Designing a helical minibinder against the head-to-tail stopper

This site on the head-to-tail stopper poses an awkward chemical problem. Its few hydrophobic footholds sit among arginines, polar strand residues and an acidic, glycine-containing loop, so a binder must cover them while accommodating charges of both signs. Every structure and outcome here is computed, and none comes from a measurement.

Target sequence: MARRDRLARWWRHKVTVQRHKGEGAYGPVFETAVPVMAAIDDKARMVRNADGVEVVSSTTVAMPATTPYIPVGSLLTLPPQYGEREARVIACTVADGGTDADHLQVNLE

Starting binder, 82 residues in three helices: SREMLVQQILFDHFLIKQMLAELRKRPDDDTFAAVKDLLINARKTIDRVIAGPESDEAEERRLAAERRRLAAEYRRLKRAAQ

A model of the two together, with the target as the first chain:
Amino acid sequence: MARRDRLARWWRHKVTVQRHKGEGAYGPVFETAVPVMAAIDDKARMVRNADGVEVVSSTTVAMPATTPYIPVGSLLTLPPQYGEREARVIACTVADGGTDADHLQVNLE
Amino acid sequence: SREMLVQQILFDHFLIKQMLAELRKRPDDDTFAAVKDLLINARKTIDRVIAGPESDEAEERRLAAERRRLAAEYRRLKRAAQ
Repeated sequence: MARRDRLARWWRHKVTVQRHKGEGAYGPVFETAVPVMAAIDDKARMVRNADGVEVVSSTTVAMPATTPYIPVGSLLTLPPQYGEREARVIACTVADGGTDADHLQVNLE
Repeated sequence: SREMLVQQILFDHFLIKQMLAELRKRPDDDTFAAVKDLLINARKTIDRVIAGPESDEAEERRLAAERRRLAAEYRRLKRAAQ
């Protein structure tokens, strides 16, 4: 970890991330699932998708700034408190304000 | 767009609300510093909106380029590891 994470004790929910690897003959191909501790806001929000189009996102998930990039199309599985819902990533954003509260953020379908 | 920047501020508010609730129960310097840092981040977002649409679009292009750069580097490192 390259810098202090002011938000460390606020990553209180475990999500599972399967990063989009590519498209195969039978649909998307994903990397091995990895757990990430995160903050989850399960509220609909307007976001800009990978094509620059504004769409509605069901959930926002924030993670430590040091989290490896999560490609659009990746799969996140939410914890039991959120019904273990699986959802595809429609946007990945770096909250880069230059403070120790910077973080990686994804928006889910 | 300004709507998307407002949505980011609302997410920051979601975190700050939880932090303030904890501070009411038990004041601590680290939690207070987290609120301060999130407010500084929010100020930068507001400054971008005040500077106008051209500045906001330029920053969005910068962040999009950064995301593409990180994605390319991630894929390169994964292929090299195989």

Mutations are always in the binder, and each round is compared with the parent, meaning the best design so far.

1. L10K replaces a helix 1 leucine that only grazes target R45. The mutation is predicted to improve binding and is kept. The lysine sits near the like-charged R45, which hardly explains a gain. Binder M4 and Q8 shift their contacts toward target T93, so the helix may be settling differently.

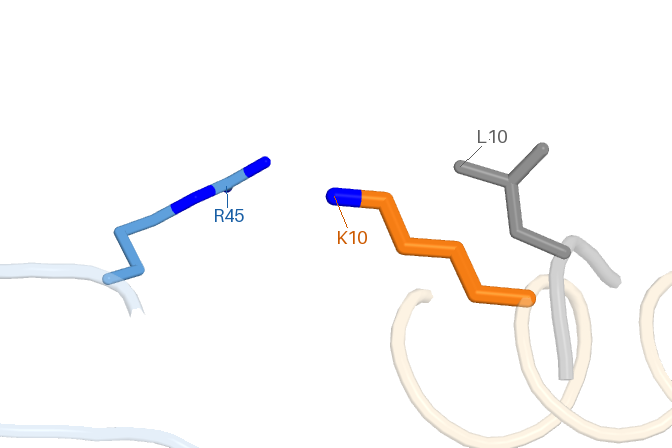
L10K beside target R45, with the old side chain gray, the new one orange and target residues blue. In every panel, a dashed line is a polar contact in that particular model; a bond that most other predictions lack is treated as absent in the text.

2. L15S changes a helix 1 leucine in light contact with target L7 and A39. The variant ranks far worse and is dropped. No reliable pose emerges; perhaps the leucine supports the binder's fold or shields nonpolar surface in a way a small, polar serine cannot.

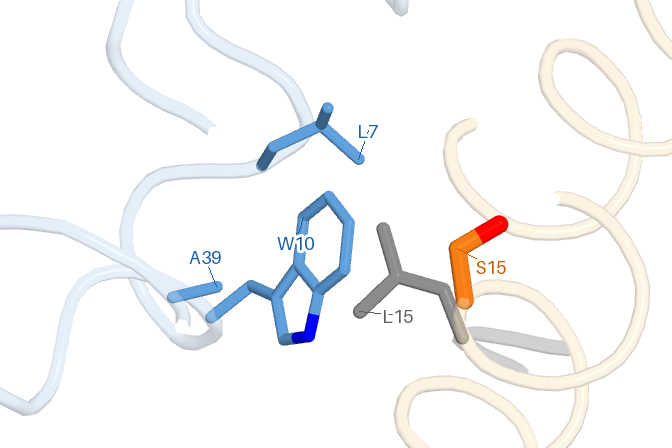
L15S with target L7, W10 and A39.

3. D12A/L38A shortens a helix 1 aspartate that brushes target H103 and a helix 2 leucine resting against target L7 and A101. The predicted effect is strongly negative, so the parent stays. The binder cannot be placed confidently. Lost leucine packing is a plausible cause, though neither mutation is tested alone.

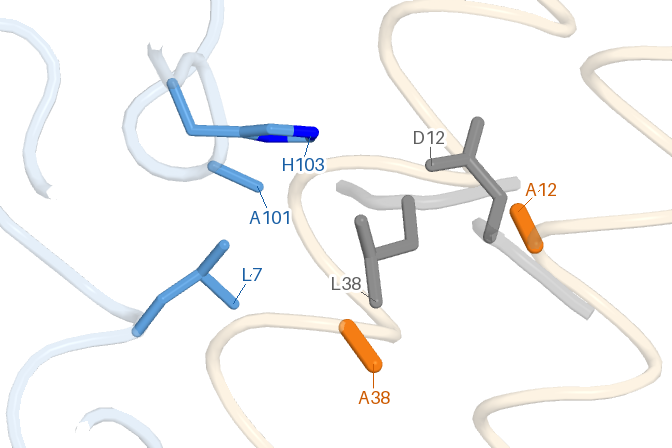
D12A/L38A laid onto the parent's pose, with target L7, A101 and H103.

4. K10L/M19A/A58R restores the leucine near target R45, trims a helix 1 methionine lying against target W10, and alters a helix 3 alanine with no stable target contact. It is inferior by the score and discarded. Binder A19 still meets W10, but the pose shifts and the contacts with target T93 disappear. The blame cannot be divided from this round.

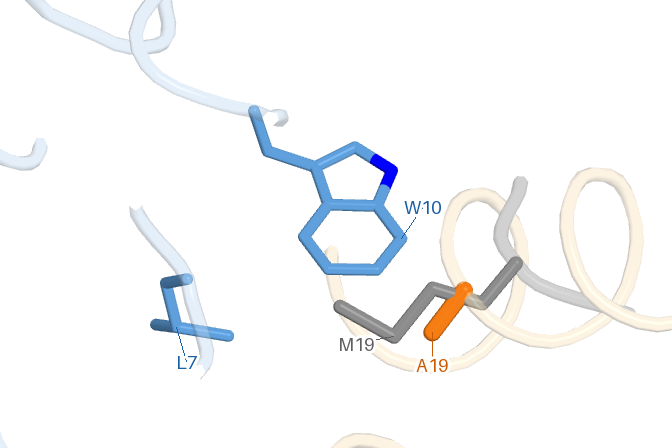
M19A with target L7 and W10.

5. F14L removes a helix 1 aromatic ring that covers target I40 and D41. This is predicted to impair binding, and phenylalanine stays. Leucine reaches only D41, suggesting that a flat ring spans this stretch of strand better.

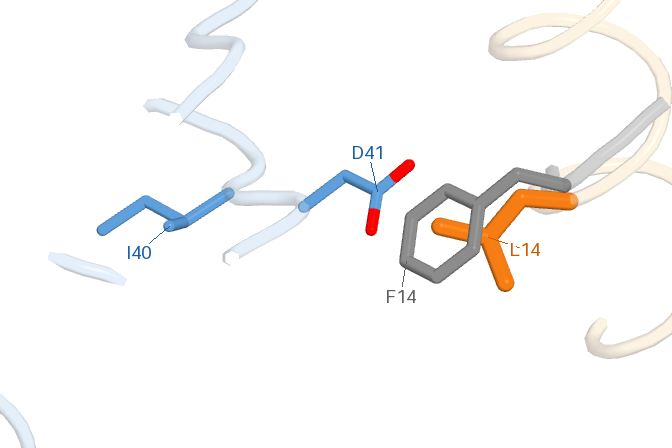
F14L with target I40 and D41.

6. F11M/D12N changes the helix 1 phenylalanine contacting target A39, D41, T60, A62 and Q105, plus the aspartate beside target H103. The pair ranks better and joins the parent. Methionine keeps all those contacts except D41, while asparagine still only skims H103. A flexible side chain or less negative charge near the acidic loop could help, but the two are not separated.

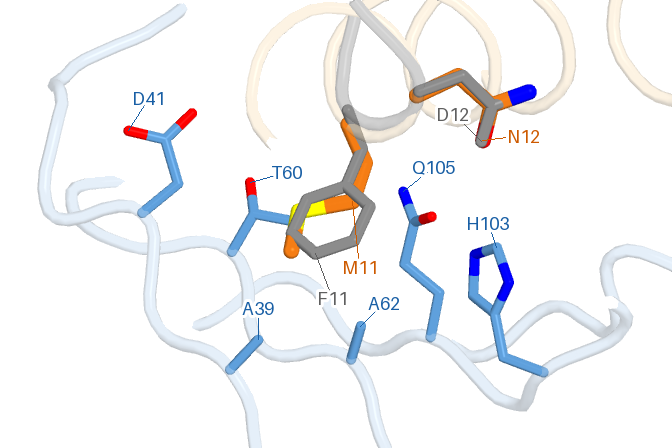
F11M/D12N with target A39, D41, T60, A62, H103 and Q105.

7. M4Q swaps a methionine early in helix 1 that leans on target T93. The ranking is essentially unchanged, and the parent stands. Glutamine touches target A91 and T93, so this spot seems to accept a polar side chain of similar length.

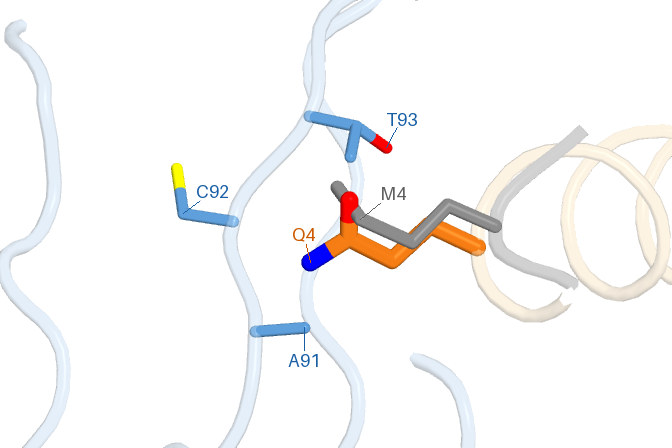
M4Q with target A91, C92 and T93.

8. D37K/N41K alters two helix 2 residues. Binder D37 forms a salt bridge with target R6 and a hydrogen bond to the D100 backbone, while binder N41 hydrogen-bonds to target T99 and D102. The variant is far inferior by the score and is rejected. It has no dependable pose. Lysines might seem suited to an acidic loop, but they probably disrupt these specific bonds and bring positive charge up against R6.

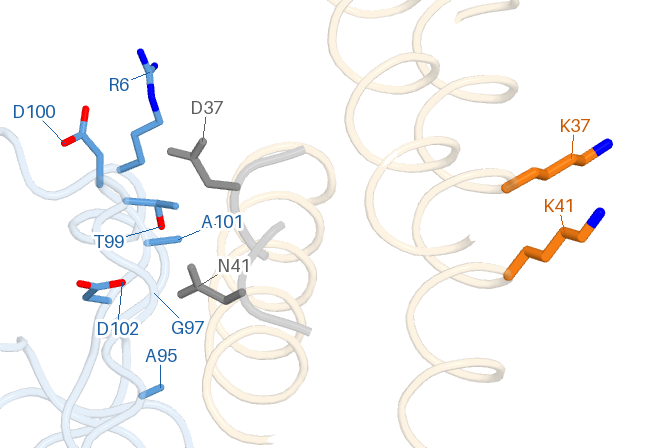
D37K/N41K laid onto the parent's pose, with target R6, T99, D100 and D102.

9. F14H/E22D changes the ring over target I40 and D41 and shortens a helix 1 glutamate that contacts target W10 and pairs with R12. Predicted binding holds about level, and neither is adopted. Histidine retains both contacts and hydrogen-bonds to the I40 backbone; aspartate keeps the salt bridge and hydrogen-bonds to W10. Each apparently preserves the chemistry that matters.

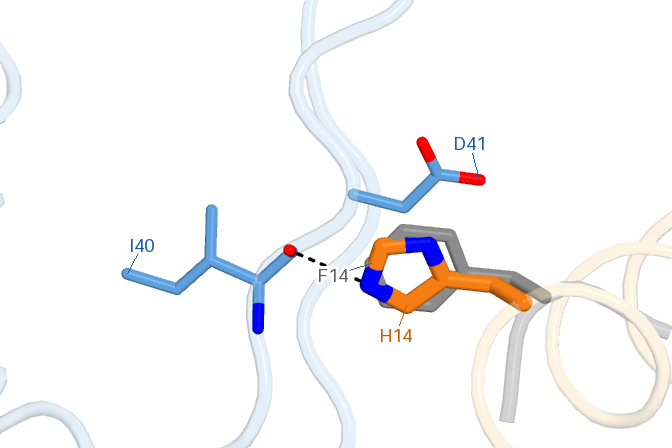
F14H with target I40 and D41.

10. K10A truncates the lysine, which now lies along target R45. It ranks about the same, so lysine remains. Alanine scarcely reaches R45, which suggests that round 1 owes more to losing leucine than to gaining lysine.

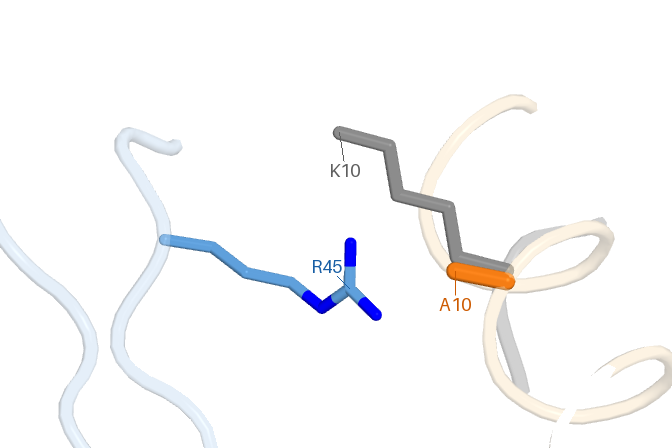
K10A with target R45.

11. V6I/Q18K/R67F changes a helix 1 glutamine that rests on target W10, along with positions 6 (helix 1) and 67 (helix 3), which lack steady target contacts. The predicted effect is large and positive, and all three carry forward. Binder K18 only brushes W10, and I6 and F67 remain off the interface. The contacts do not explain the gain; an effect on the binder's own fold is possible.

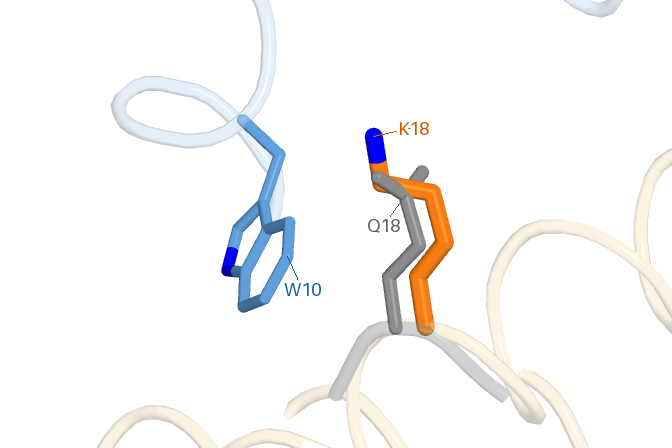
Q18K with target W10.

12. A33R enlarges a helix 2 alanine that sits against target R6. The predicted effect is neutral, and alanine stays. The new arginine also lies against R6, where packing may offset charge repulsion.

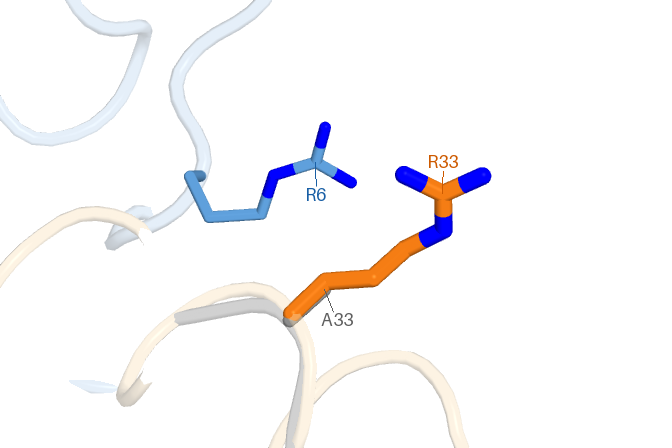
A33R with target R6.

13. Q7E/M11F/E22H changes a helix 1 glutamine that bonds to the target M46 backbone and touches V47, the methionine over target T60 and A62, and the glutamate paired with target R12. The ranking hardly moves, leaving the parent in place. The M46, V47 and R12 contacts vanish, while phenylalanine regains target D41. Either these interactions matter little or the changes cancel.

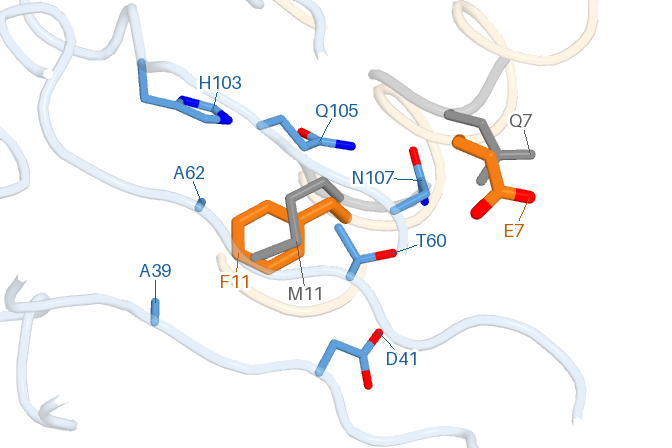
Q7E and M11F with target A39, D41, T60, A62 and Q105.

14. A33Y/N41Y/K44L replaces three helix 2 residues: the alanine by target R6, the asparagine bonded to target T99 and D102, and a lysine bonded to the target G97 backbone. Together they are predicted to impair binding and are dropped. Binder Y33 still touches R6, Y41 lies on target A95, D96 and G97, and L44 loses steady contact. Bulk seems a poor substitute for the loop's hydrogen bonds.

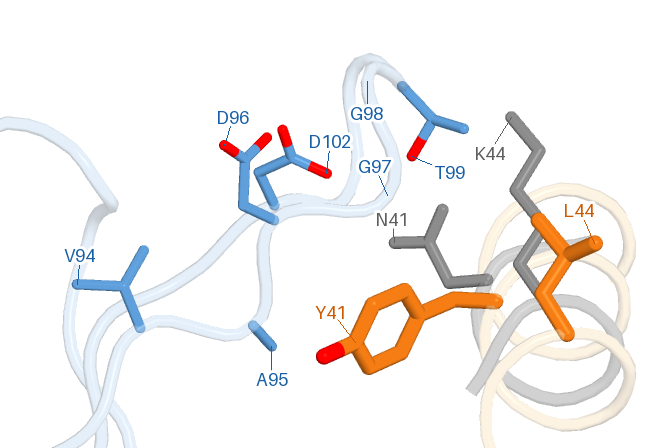
N41Y and K44L with target A95, D96, G97, T99 and D102.

15. M19A, now on its own, trims the methionine against target W10. It ranks worse, so methionine is retained. Alanine still touches the tryptophan but presumably covers less of its ring, which may also account for part of round 4.

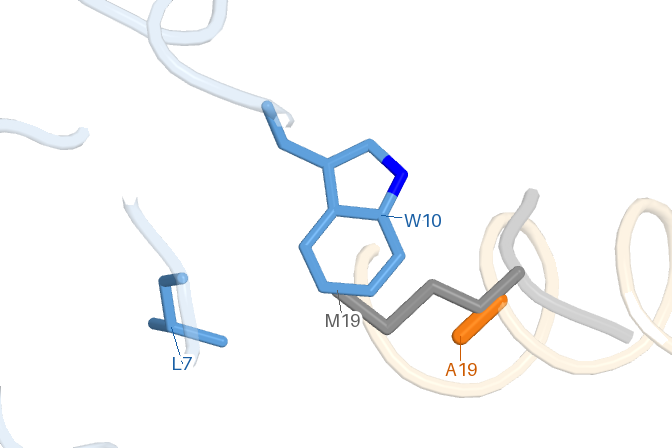
M19A beside target L7 and W10.

16. D28Y/T31M replaces two partners of target R9, a salt-bridging loop aspartate and a hydrogen-bonding helix 2 threonine. The predicted effect is negative, and the parent stands. Tyrosine hardly reaches R9, and methionine rests on target W10 instead. The added packing probably fails to repay the lost polar contacts.

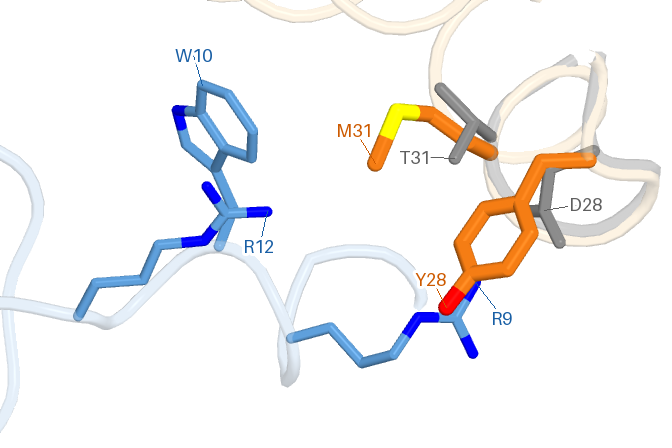
D28Y/T31M with target R9, W10 and R12.

The best design overall comes from round 11. It carries V6I/L10K/F11M/D12N/Q18K/R67F, ranks far better than the start and has a confidently predicted interface.

Final sequence: SREMLIQQIKMNHFLIKKMLAELRKRPDDDTFAAVKDLLINARKTIDRVIAGPESDEAEERRLAAEFRRLAAEYRRLKRAAQ

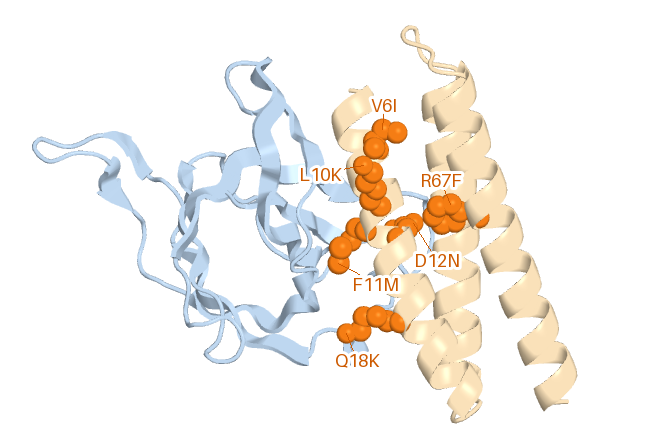
The final complex, with the target pale blue, the binder pale orange and side chains that differ from the start as orange spheres.

Against this target, the predictions favor substantial nonpolar side chains at a few footholds: binder M19 on target W10, a ring at binder position 14 over target I40 and D41, and methionine or phenylalanine at position 11 over target T60 and A62. They also favor keeping binder L15 and, on less direct evidence, L38 near target L7. Binder positions 4 and 33 look more tolerant, and position 10 accepts lysine or alanine. The largest gain comes with binder I6, K18 and F67, best kept as a set because their separate roles are unknown.

Around that packing, the predictions favor matched polar partners, though these are tested only in combinations: binder D28 and T31 for target R9, binder D37 for target R6, and binder N41 and K44 for the target loop from G97 to D102. They argue against shrinking the nonpolar anchors, trading hydrogen bonds for bulk, or putting lysines at both 37 and 41 simply because the neighboring loop is acidic.